# Designing a nanobody against FliS

The target is the flagellar secretion chaperone FliS from an unclassified Candidatus Tectomicrobia organism.

Target sequence: MNARNSYAAYRDVGVKTASPVQLVVLLYEGAVKHIRKGEALLQGEDTFHEAAEHLLKAMGIITELAGVLKPHASPELARNLSGIYQYVLGLISKSLRERDPEALPEAAGIMESLGAAWREISQGAA

Starting nanobody, numbered sequentially along the chain: DVQLQASGGGSVQAGGSLRLSCVASQNISDFVFVGWYRQVPGSQRERVALISDDKTYYAGSVEGRFTISRDNAKNSIYLQMNNLKPEDSAVYYCRALSFRDYWGQGTQVTVSS

In silico complex, binder last:
């Protein structure tokens, strides 16, 4: 249900027949966008509520990524990705708890590097 | 923390072959992506070949001529380059990506006509 709603939102940007890798790329990009928006808003006065909305959305997307990738990944890859996602979720949670953006550049960087590699793969196949 | 040592570059004539090697300081099965990129001065690094979950991905310009492989027991990633062209001249970098994005120091490949 929630994965389908996020999926439908990305379809509205003109992706009609996305491959599984292309869908993963869109989720990574969404997570990075929300982490960075939350980071910027945490630096503002009286904008914590808006920052938290973005950071919680990013956490939801990262959780959704695990579900999207698991059926297509070997047990070893699924384990490695789960470790990475738990680490990133921990960085975002720390930022929310402490109202401090310090950990968010690392969280965004990890997701951006992985998403970029998936994007390169999706483009090379075309 | 993770060190990647690239080797095997050199000079060859067009039509020749080279084999690049990259040795990692830890188990390469711990990475989501491993592979090779190349860079010509003044340009961005471009993907040559990647492995993820035993699937291989090639740039269109090298497909059919280059073969990526790995040997988990030796923590090594290889790039066999056949039918080399002057356009393949570049510094070749190995990459391993998981939590962190690790790059080797590069090895020069020069293909003369």
């Amino acid at each position: 249900m929630n994965a389908r709603n996020s999926y439908a939102a990305y379809r509205d940007v003109g992706v009609k027949t996305a491959s599984p890798v292309q869908l993963v790329v869109l989720l990574y990009e969404g997570a990075v966008k929300h982490i960075r928006k939350g980071e910027a808003l945490l630096q503002g006065e009286d904008t914590f509520h808006e920052a938290a909305e973005h950071l919680l959305k990013a956490m939801g997307i990262i959780t959704e990524l695990a579900g999207v990738l698991k059926p297509h990944a070997s047990p070893e890859l699924a384990r490695n990705l789960s470790g990475i996602y738990q680490y990133v979720l921990g960085l975002i949670s720390k930022s929310l708890r402490e109202r401090d953006p310090e950990a968010l550049p690392e969280a965004a960087g990890i997701m951006e590097s992985l998403g970029a590699a998936w994007r390169e793969i999706s483009q090379g196949a075309a | 923390d993770v060190q990647l040592q690239a080797s095997g570059g050199g000079s060859v004539q067009a039509g020749g072959s080279l084999r690049l090697s990259c040795v990692a300081s830890q188990n390469i099965s711990d990475f989501v992506f491993v592979g090779w990129y190349r860079q010509v001065p003044g340009s961005q690094r471009e993907r040559v070949a990647l492995i993820s979950d035993d699937k291989t991905y090639y740039a269109g310009s090298v497909e059919g001529r280059f073969t990526i492989s790995r040997d988990n027991a030796k923590n090594s990633i290889y790039l066999q380059m056949n039918n080399l062209k002057p356009e393949d001249s570049a510094v070749y970098y190995c990459r391993a990506l998981s939590f962190r994005d690790y790059w080797g120091q590069g090895t020069q490949v020069t293909v003369s006509s």

All structures and outcomes here are computed predictions, with no experimental measurement behind them.

1. What does Leu50→Lys do in the nanobody's CDR2? It is predicted to destabilize the complex severely. Leu50 rests against the target's Ile121, whereas the lysine variant cannot be placed reliably on FliS. A charged group is probably a poor substitute in this hydrophobic contact. The starting sequence remains the working design.

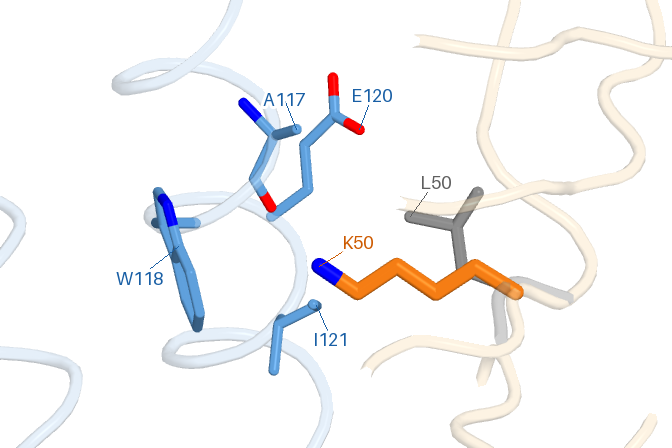
Leu50→Lys overlaid on the earlier pose, with the old side chain gray, the new one orange and target residues, including Glu120 and Ile121, blue. Each close-up shows one of several predicted models, with close polar atoms joined by dashes; the text goes by what most predictions agree on, which may be fewer bonds.

2. How does Ser29→Arg + Tyr57→Arg fare, across CDR1 and CDR2? The pair is far superior by the score and enters the working design. Arg29 replaces serine's hydrogen bond to the target's Glu76 with packing and a salt bridge, keeping its backbone bond to Asn80. Arg57 still touches the target's Ile121 and adds hydrogen bonds to the backbone of Gln123 and Gly124. Either arginine could account for the gain.

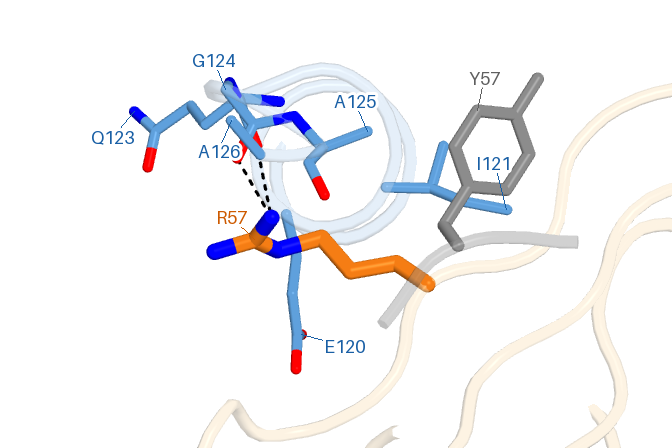
Tyr57→Arg beside target residues Ile121, Gln123 and Gly124.

3. What follows from Phe31→Pro + Arg100→Lys, in CDR1 and CDR3? The result is far inferior by the score. Pro31 gains a backbone hydrogen bond to the target's Asn80, which phenylalanine only grazes, but the shorter Lys100 loses arginine's salt bridge to the target's Glu106. The nanobody also shifts, and its Arg29 lets go of FliS at Glu76 and Asn80.

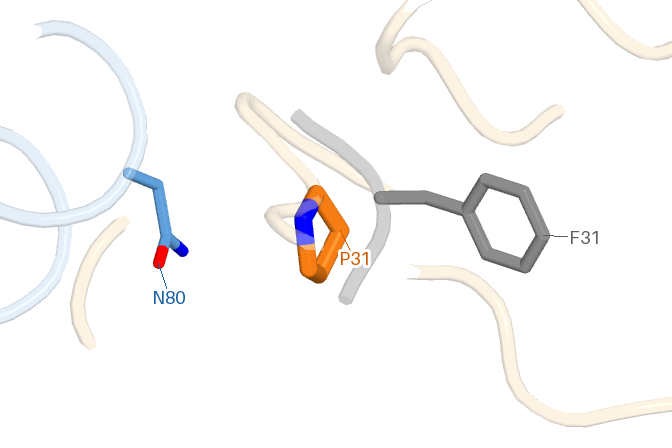
Phe31→Pro next to the target's Asn80.

4. What about Arg29→Ser + Phe33→Ala, both in CDR1? They are predicted to destabilize the complex greatly. Phe33 covers the target's Leu114, Ala117, Trp118 and Ile121, while alanine reaches only Ile121. Ser29 gives up the salt bridge to the target's Glu76, and the pose moves. Removing the ring plausibly leaves a hydrophobic patch underfilled, though this round does not separate the mutations.

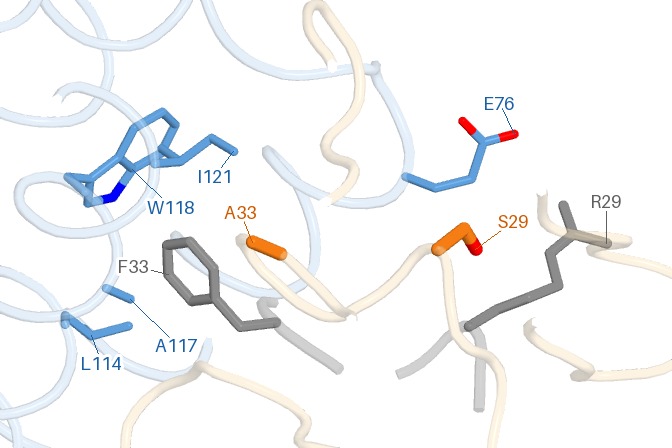
Phe33→Ala and Arg29→Ser with target residues Glu76, Leu114, Trp118 and Ile121.

5. Does Phe31→Ile + Leu50→Ile make a difference? Yes, it is far inferior by the score. In the working design, Phe31 brushes the target's Asn80 and Leu50 lies against its Glu120 and Ile121. The variant has no dependable binding mode. Both positions stay hydrophobic, so side-chain shape may matter at one or both.

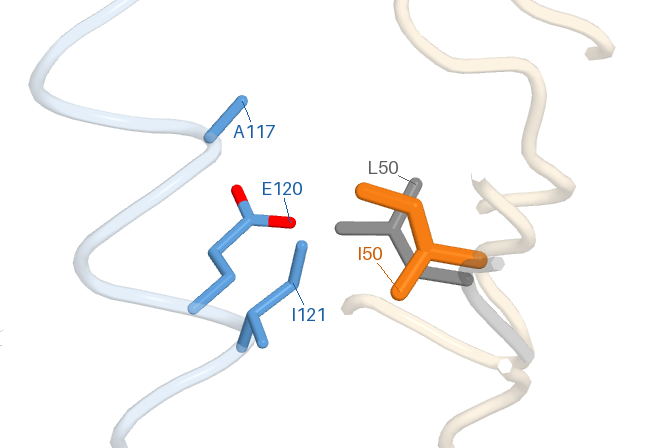
Leu50→Ile near target residues Ala117, Glu120 and Ile121.

6. What happens with Arg29→Tyr alone? It is about level by the score, and the working design keeps arginine. Tyrosine loses the salt bridge to the target's Glu76 but preserves the backbone bond to Asn80. Meanwhile, the nanobody's Arg95 pairs with the target's Glu120. Either the lost bridge is worth little or the new one compensates.

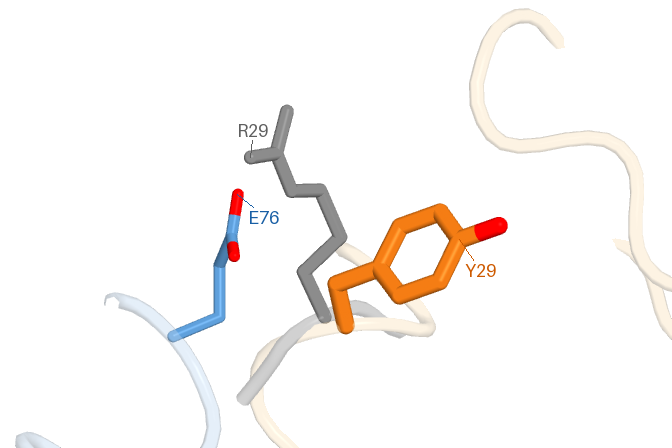
Arg29→Tyr beside the target's Glu76.

7. Where does Arg57→Glu + Leu97→Trp lead? This CDR2 and CDR3 pair is predicted to destabilize the complex sharply, leaving no trustworthy pose. Glutamate cannot donate arginine's hydrogen bonds to the target backbone, and tryptophan may be too bulky where Leu97 meets the target's Ser113 and Leu114.

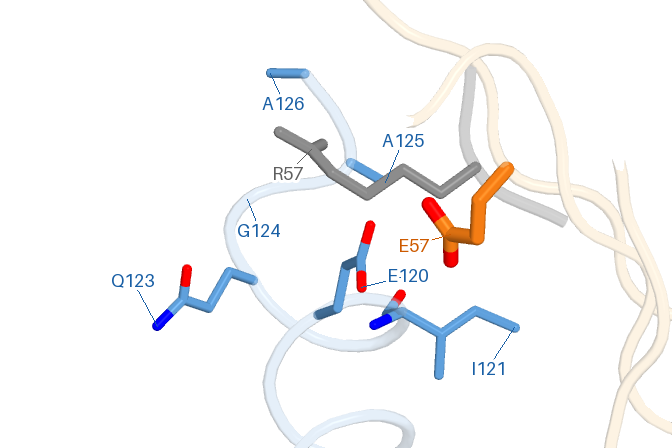
Arg57→Glu overlaid on the earlier pose, near target residues Glu120, Ile121, Gln123 and Gly124.

8. How does Phe33→Ile + Arg57→Tyr compare? By the score it is far inferior, and its placement on FliS is uncertain. Isoleucine lacks the broad ring that spans the target's Leu114, Ala117, Trp118 and Ile121. Since Tyr57 sits against that same Ile121 in the starting design, suspicion falls mainly on position 33, without proof.

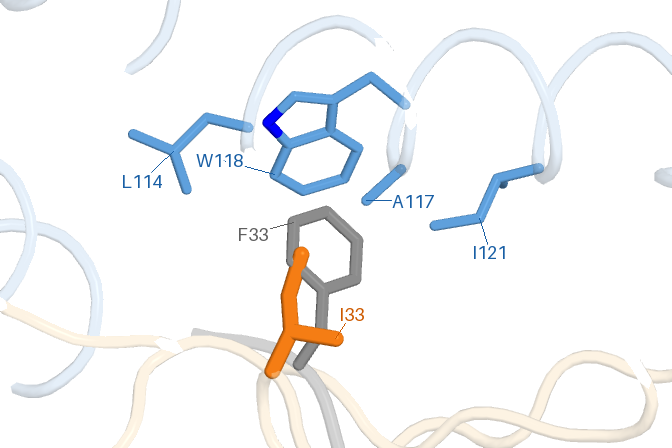
Phe33→Ile with target residues Leu114, Ala117, Trp118 and Ile121.

9. What comes of Leu50→Ser + Arg100→Ala? The pair is predicted to destabilize the complex heavily, and no convincing pose emerges. Small, polar serine is unlikely to replace leucine's packing against the target's Glu120 and Ile121, while alanine has no charge to offer its Glu106.

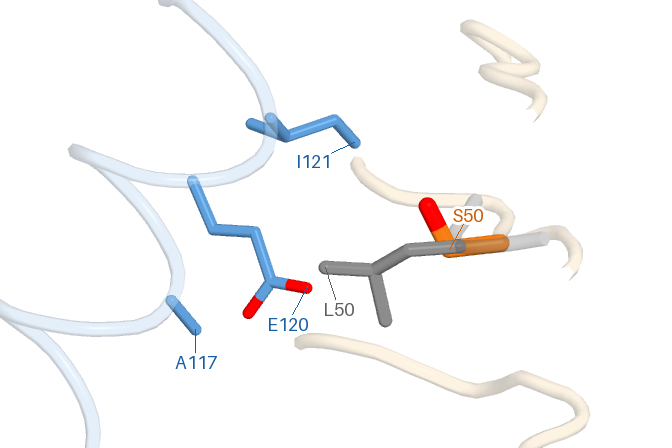
Leu50→Ser overlaid on the earlier pose, beside target residues Ala117, Glu120 and Ile121.

10. How does CDR3 respond to Leu97→Thr + Arg100→Met? The variant is far inferior by the score and has no reliable placement. Threonine offers less hydrophobic surface than leucine presents to the target's Ser113 and Leu114. Methionine is long but cannot form a salt bridge with the target's Glu106. Either loss could be responsible.

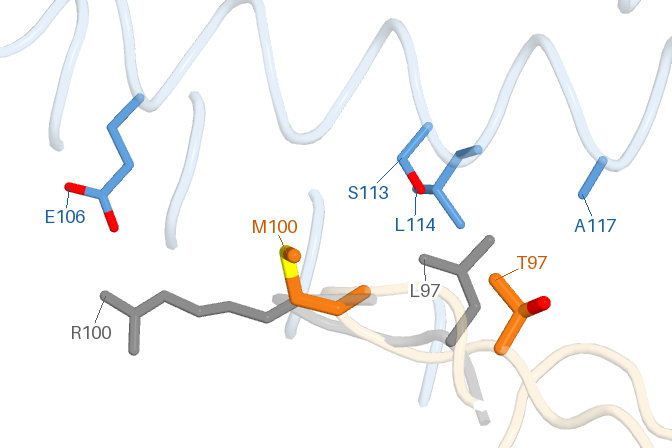
Leu97→Thr and Arg100→Met with target residues Glu106, Ser113 and Leu114.

11. What is the effect of Ser52→Leu + Arg57→Gly in CDR2? It is predicted to destabilize the complex strongly, with the binding geometry left unresolved. Ser52 just skims the target's Leu77, Trp118 and Ile121, so leucine may crowd that spot. Glycine removes all of Arg57's side-chain contacts and could loosen the loop.

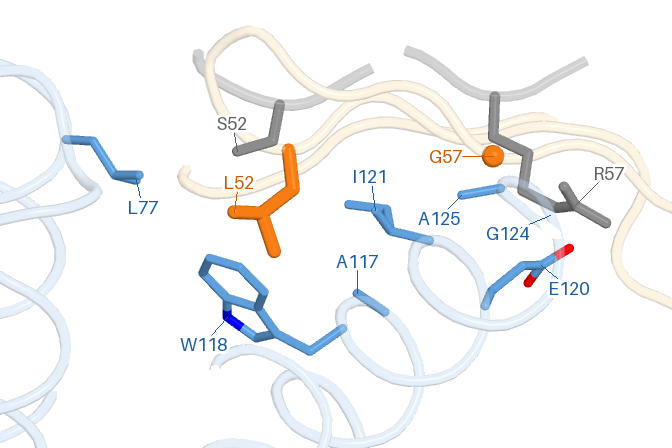
Arg57→Gly and Ser52→Leu with target residues Leu77, Trp118, Ile121 and Gly124.

12. What does Phe99→Lys do in CDR3? It is superior by the score and joins the working design. Phenylalanine lies against the target's Gly83, Ile84 and Tyr87, and lysine keeps the Ile84 and Tyr87 contacts. Its hydrocarbon stem may supply the packing while its charged tip stays in water. No new salt bridge appears, so the contacts do not really explain the gain.

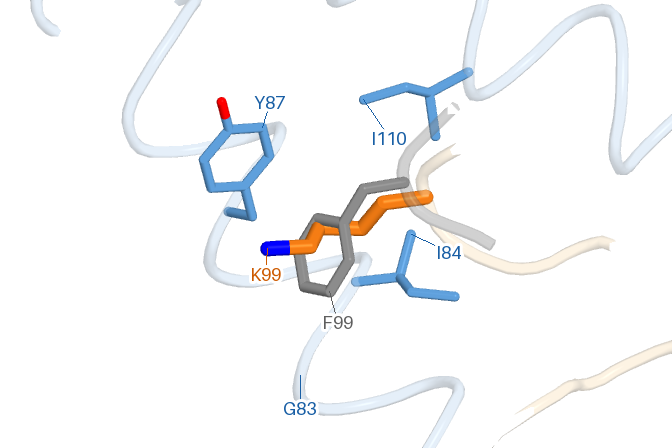
Phe99→Lys among target residues Gly83, Ile84, Tyr87 and Ile110.

13. How does Asp30→Trp + Arg57→Val turn out? It is far inferior by the score. Position 30 in CDR1 hardly reaches the target's Asn80 with either side chain. Val57 still meets the target's Ile121 but loses arginine's hydrogen bonds to the backbone of Ile121 and Gln123. That is the visible loss, though tryptophan may carry its own cost.

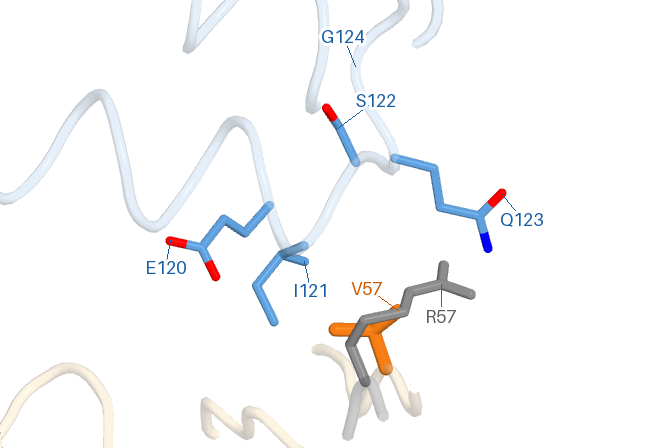
Arg57→Val beside the target's stretch from Glu120 to Gly124.

14. And Val32→Thr + Ala59→Ser, in CDR1 and CDR2? This pair is inferior by the score. Val32 nestles among the target's Leu77, Leu81 and Leu114, and threonine loses the Leu77 contact. Position 59 has no lasting contact either way. A hydroxyl among leucines is the likelier problem, and Arg57's added contacts with the target's Gly124 do not rescue the variant.

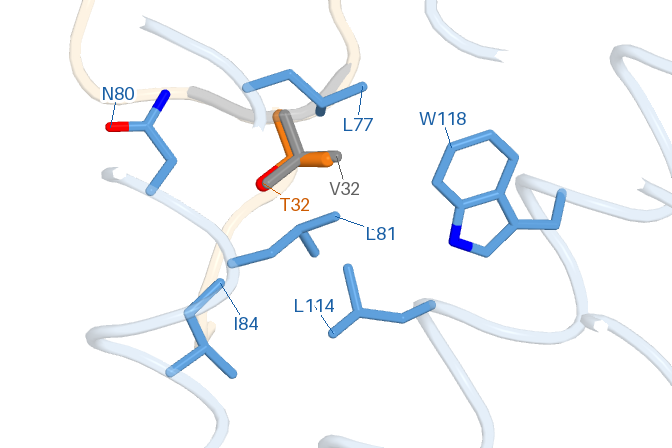
Val32→Thr among target residues Leu77, Leu81 and Leu114.

15. What does Arg29→Lys + Val32→Asn bring? It is predicted to destabilize the complex markedly. Lys29 still touches the target's Glu76, but loses the salt bridge and sits near the target's positively charged Arg79. Asn32 loses contact with the target's Leu114, again suggesting that polar groups suit this leucine cluster poorly.

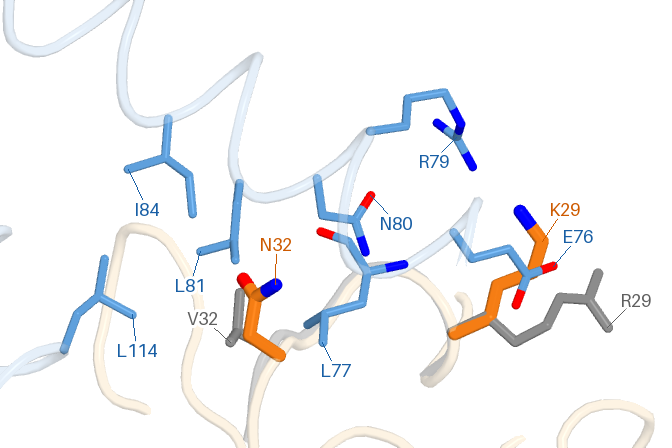
Val32→Asn and Arg29→Lys with target residues Glu76, Leu77, Arg79, Leu81 and Leu114.

16. Where does Asp30→Met + Ser52→Ile land? By the score, it is far inferior. Met30 stays peripheral, while Ile52 presses on the target's Leu77, which serine only skims. Despite other new contacts, the nanobody's Val32 and Phe33 both lose the target's Leu114. Extra bulk at position 52 may disturb this central packing, which would also fit round 11.

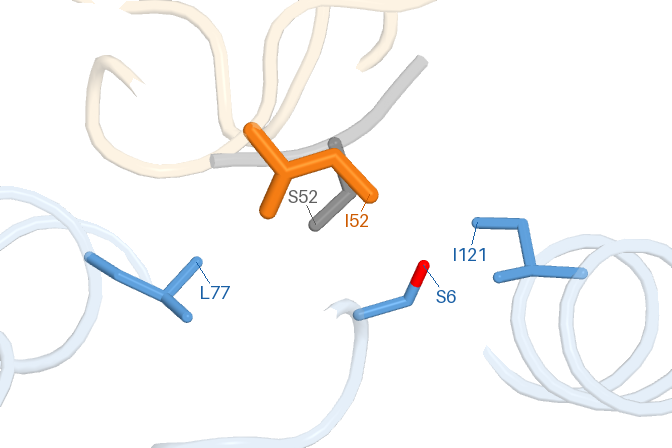
Ser52→Ile with target residues Ser6, Leu77 and Ile121.

17. What results from Phe33→Tyr + Leu50→Arg? The pair is predicted to destabilize the complex severely. Both original residues touch the target's Ile121, but the variant docks differently, with Tyr33 against the target's Leu41 and Thr47 and Arg50 paired with its Glu50. The added hydroxyl and charge probably make this face a poor match for the original hydrophobic site.

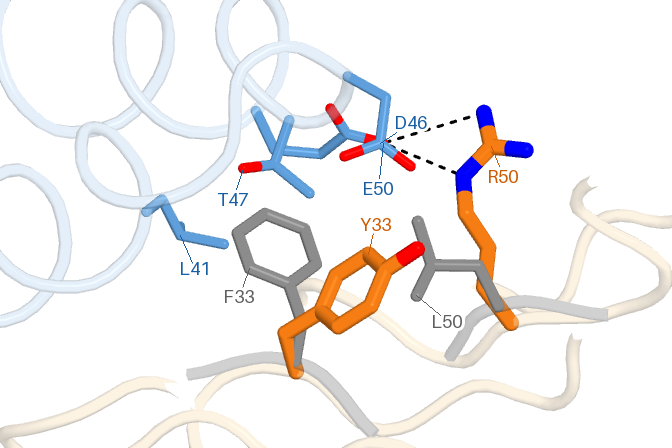
Phe33→Tyr and Leu50→Arg near target residues Leu41, Thr47 and Glu50, with the old binder overlaid on the new pose.

18. How does Arg57→Tyr + Tyr58→Pro fare in CDR2? It is predicted to stabilize the complex and is carried forward. Tyr57 keeps the contact with the target's Ile121 but gives up arginine's hydrogen bonds. Pro58 grazes the target's Gly124, whereas Tyr58 has no persistent contact. The pose shifts, adding backbone hydrogen bonds from the nanobody's Arg29 and Phe31 to the target's Arg79 and Asn80, while some packing is lost, including Phe33's against the target's Leu114. Proline may reshape the loop, but its effect is not isolated.

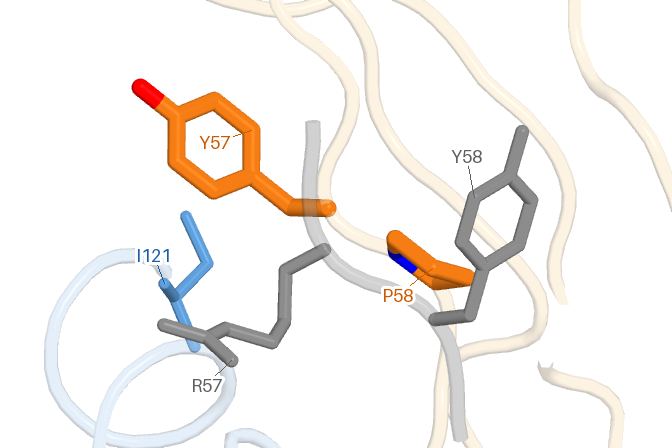
Arg57→Tyr and Tyr58→Pro near the target's Ile121, with the old binder overlaid on the new pose.

The best design overall comes from round 18 and is far superior to the start by the score. With position 57 back to tyrosine, its net mutations are Ser29→Arg + Tyr58→Pro + Phe99→Lys.

Final sequence: DVQLQASGGGSVQAGGSLRLSCVASQNIRDFVFVGWYRQVPGSQRERVALISDDKTYPAGSVEGRFTISRDNAKNSIYLQMNNLKPEDSAVYYCRALSKRDYWGQGTQVTVSS

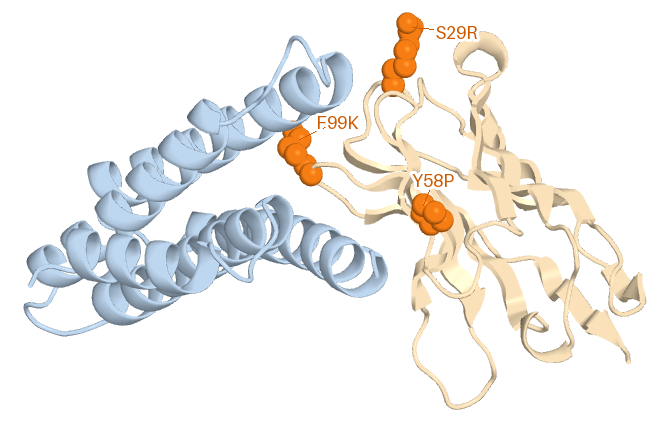
The final complex, with the target pale blue, the binder pale orange and side chains that differ from the start as orange spheres.

What does FliS want from a binder? The predictions favor a closely fitted hydrophobic center. The nanobody's Val32 meets the target's Leu81 and Leu114, and its Phe33 covers the target's Ala117, Trp118 and Ile121. Its Leu50 and Tyr57 also lean on Ile121, and its Leu97 lies against the target's Ser113 and Leu114.

Around that center, they favor polar contacts and long side chains. The nanobody's Tyr37 and Arg47 hydrogen-bond to the target's Glu120, its Arg70 pairs with the target's Glu76, and its CDR1 backbone holds the target's Arg79 and Asn80. Arginine or tyrosine serves at binder position 29, and lysine is preferred to phenylalanine at 99. At 57, both arginine and tyrosine appear in improved designs, the tyrosine together with Pro58.

The clearest thing to avoid in the binder is lysine at 50. The predictions also disfavor other replacements of Leu50, Phe33 or Leu97, polar residues at 32, bulk at 52, and small or acidic residues at 57, although these lessons rest on paired mutations. The same caveat applies to keeping Arg100: every variant that replaces it fares poorly, yet its salt bridge is absent from the final model.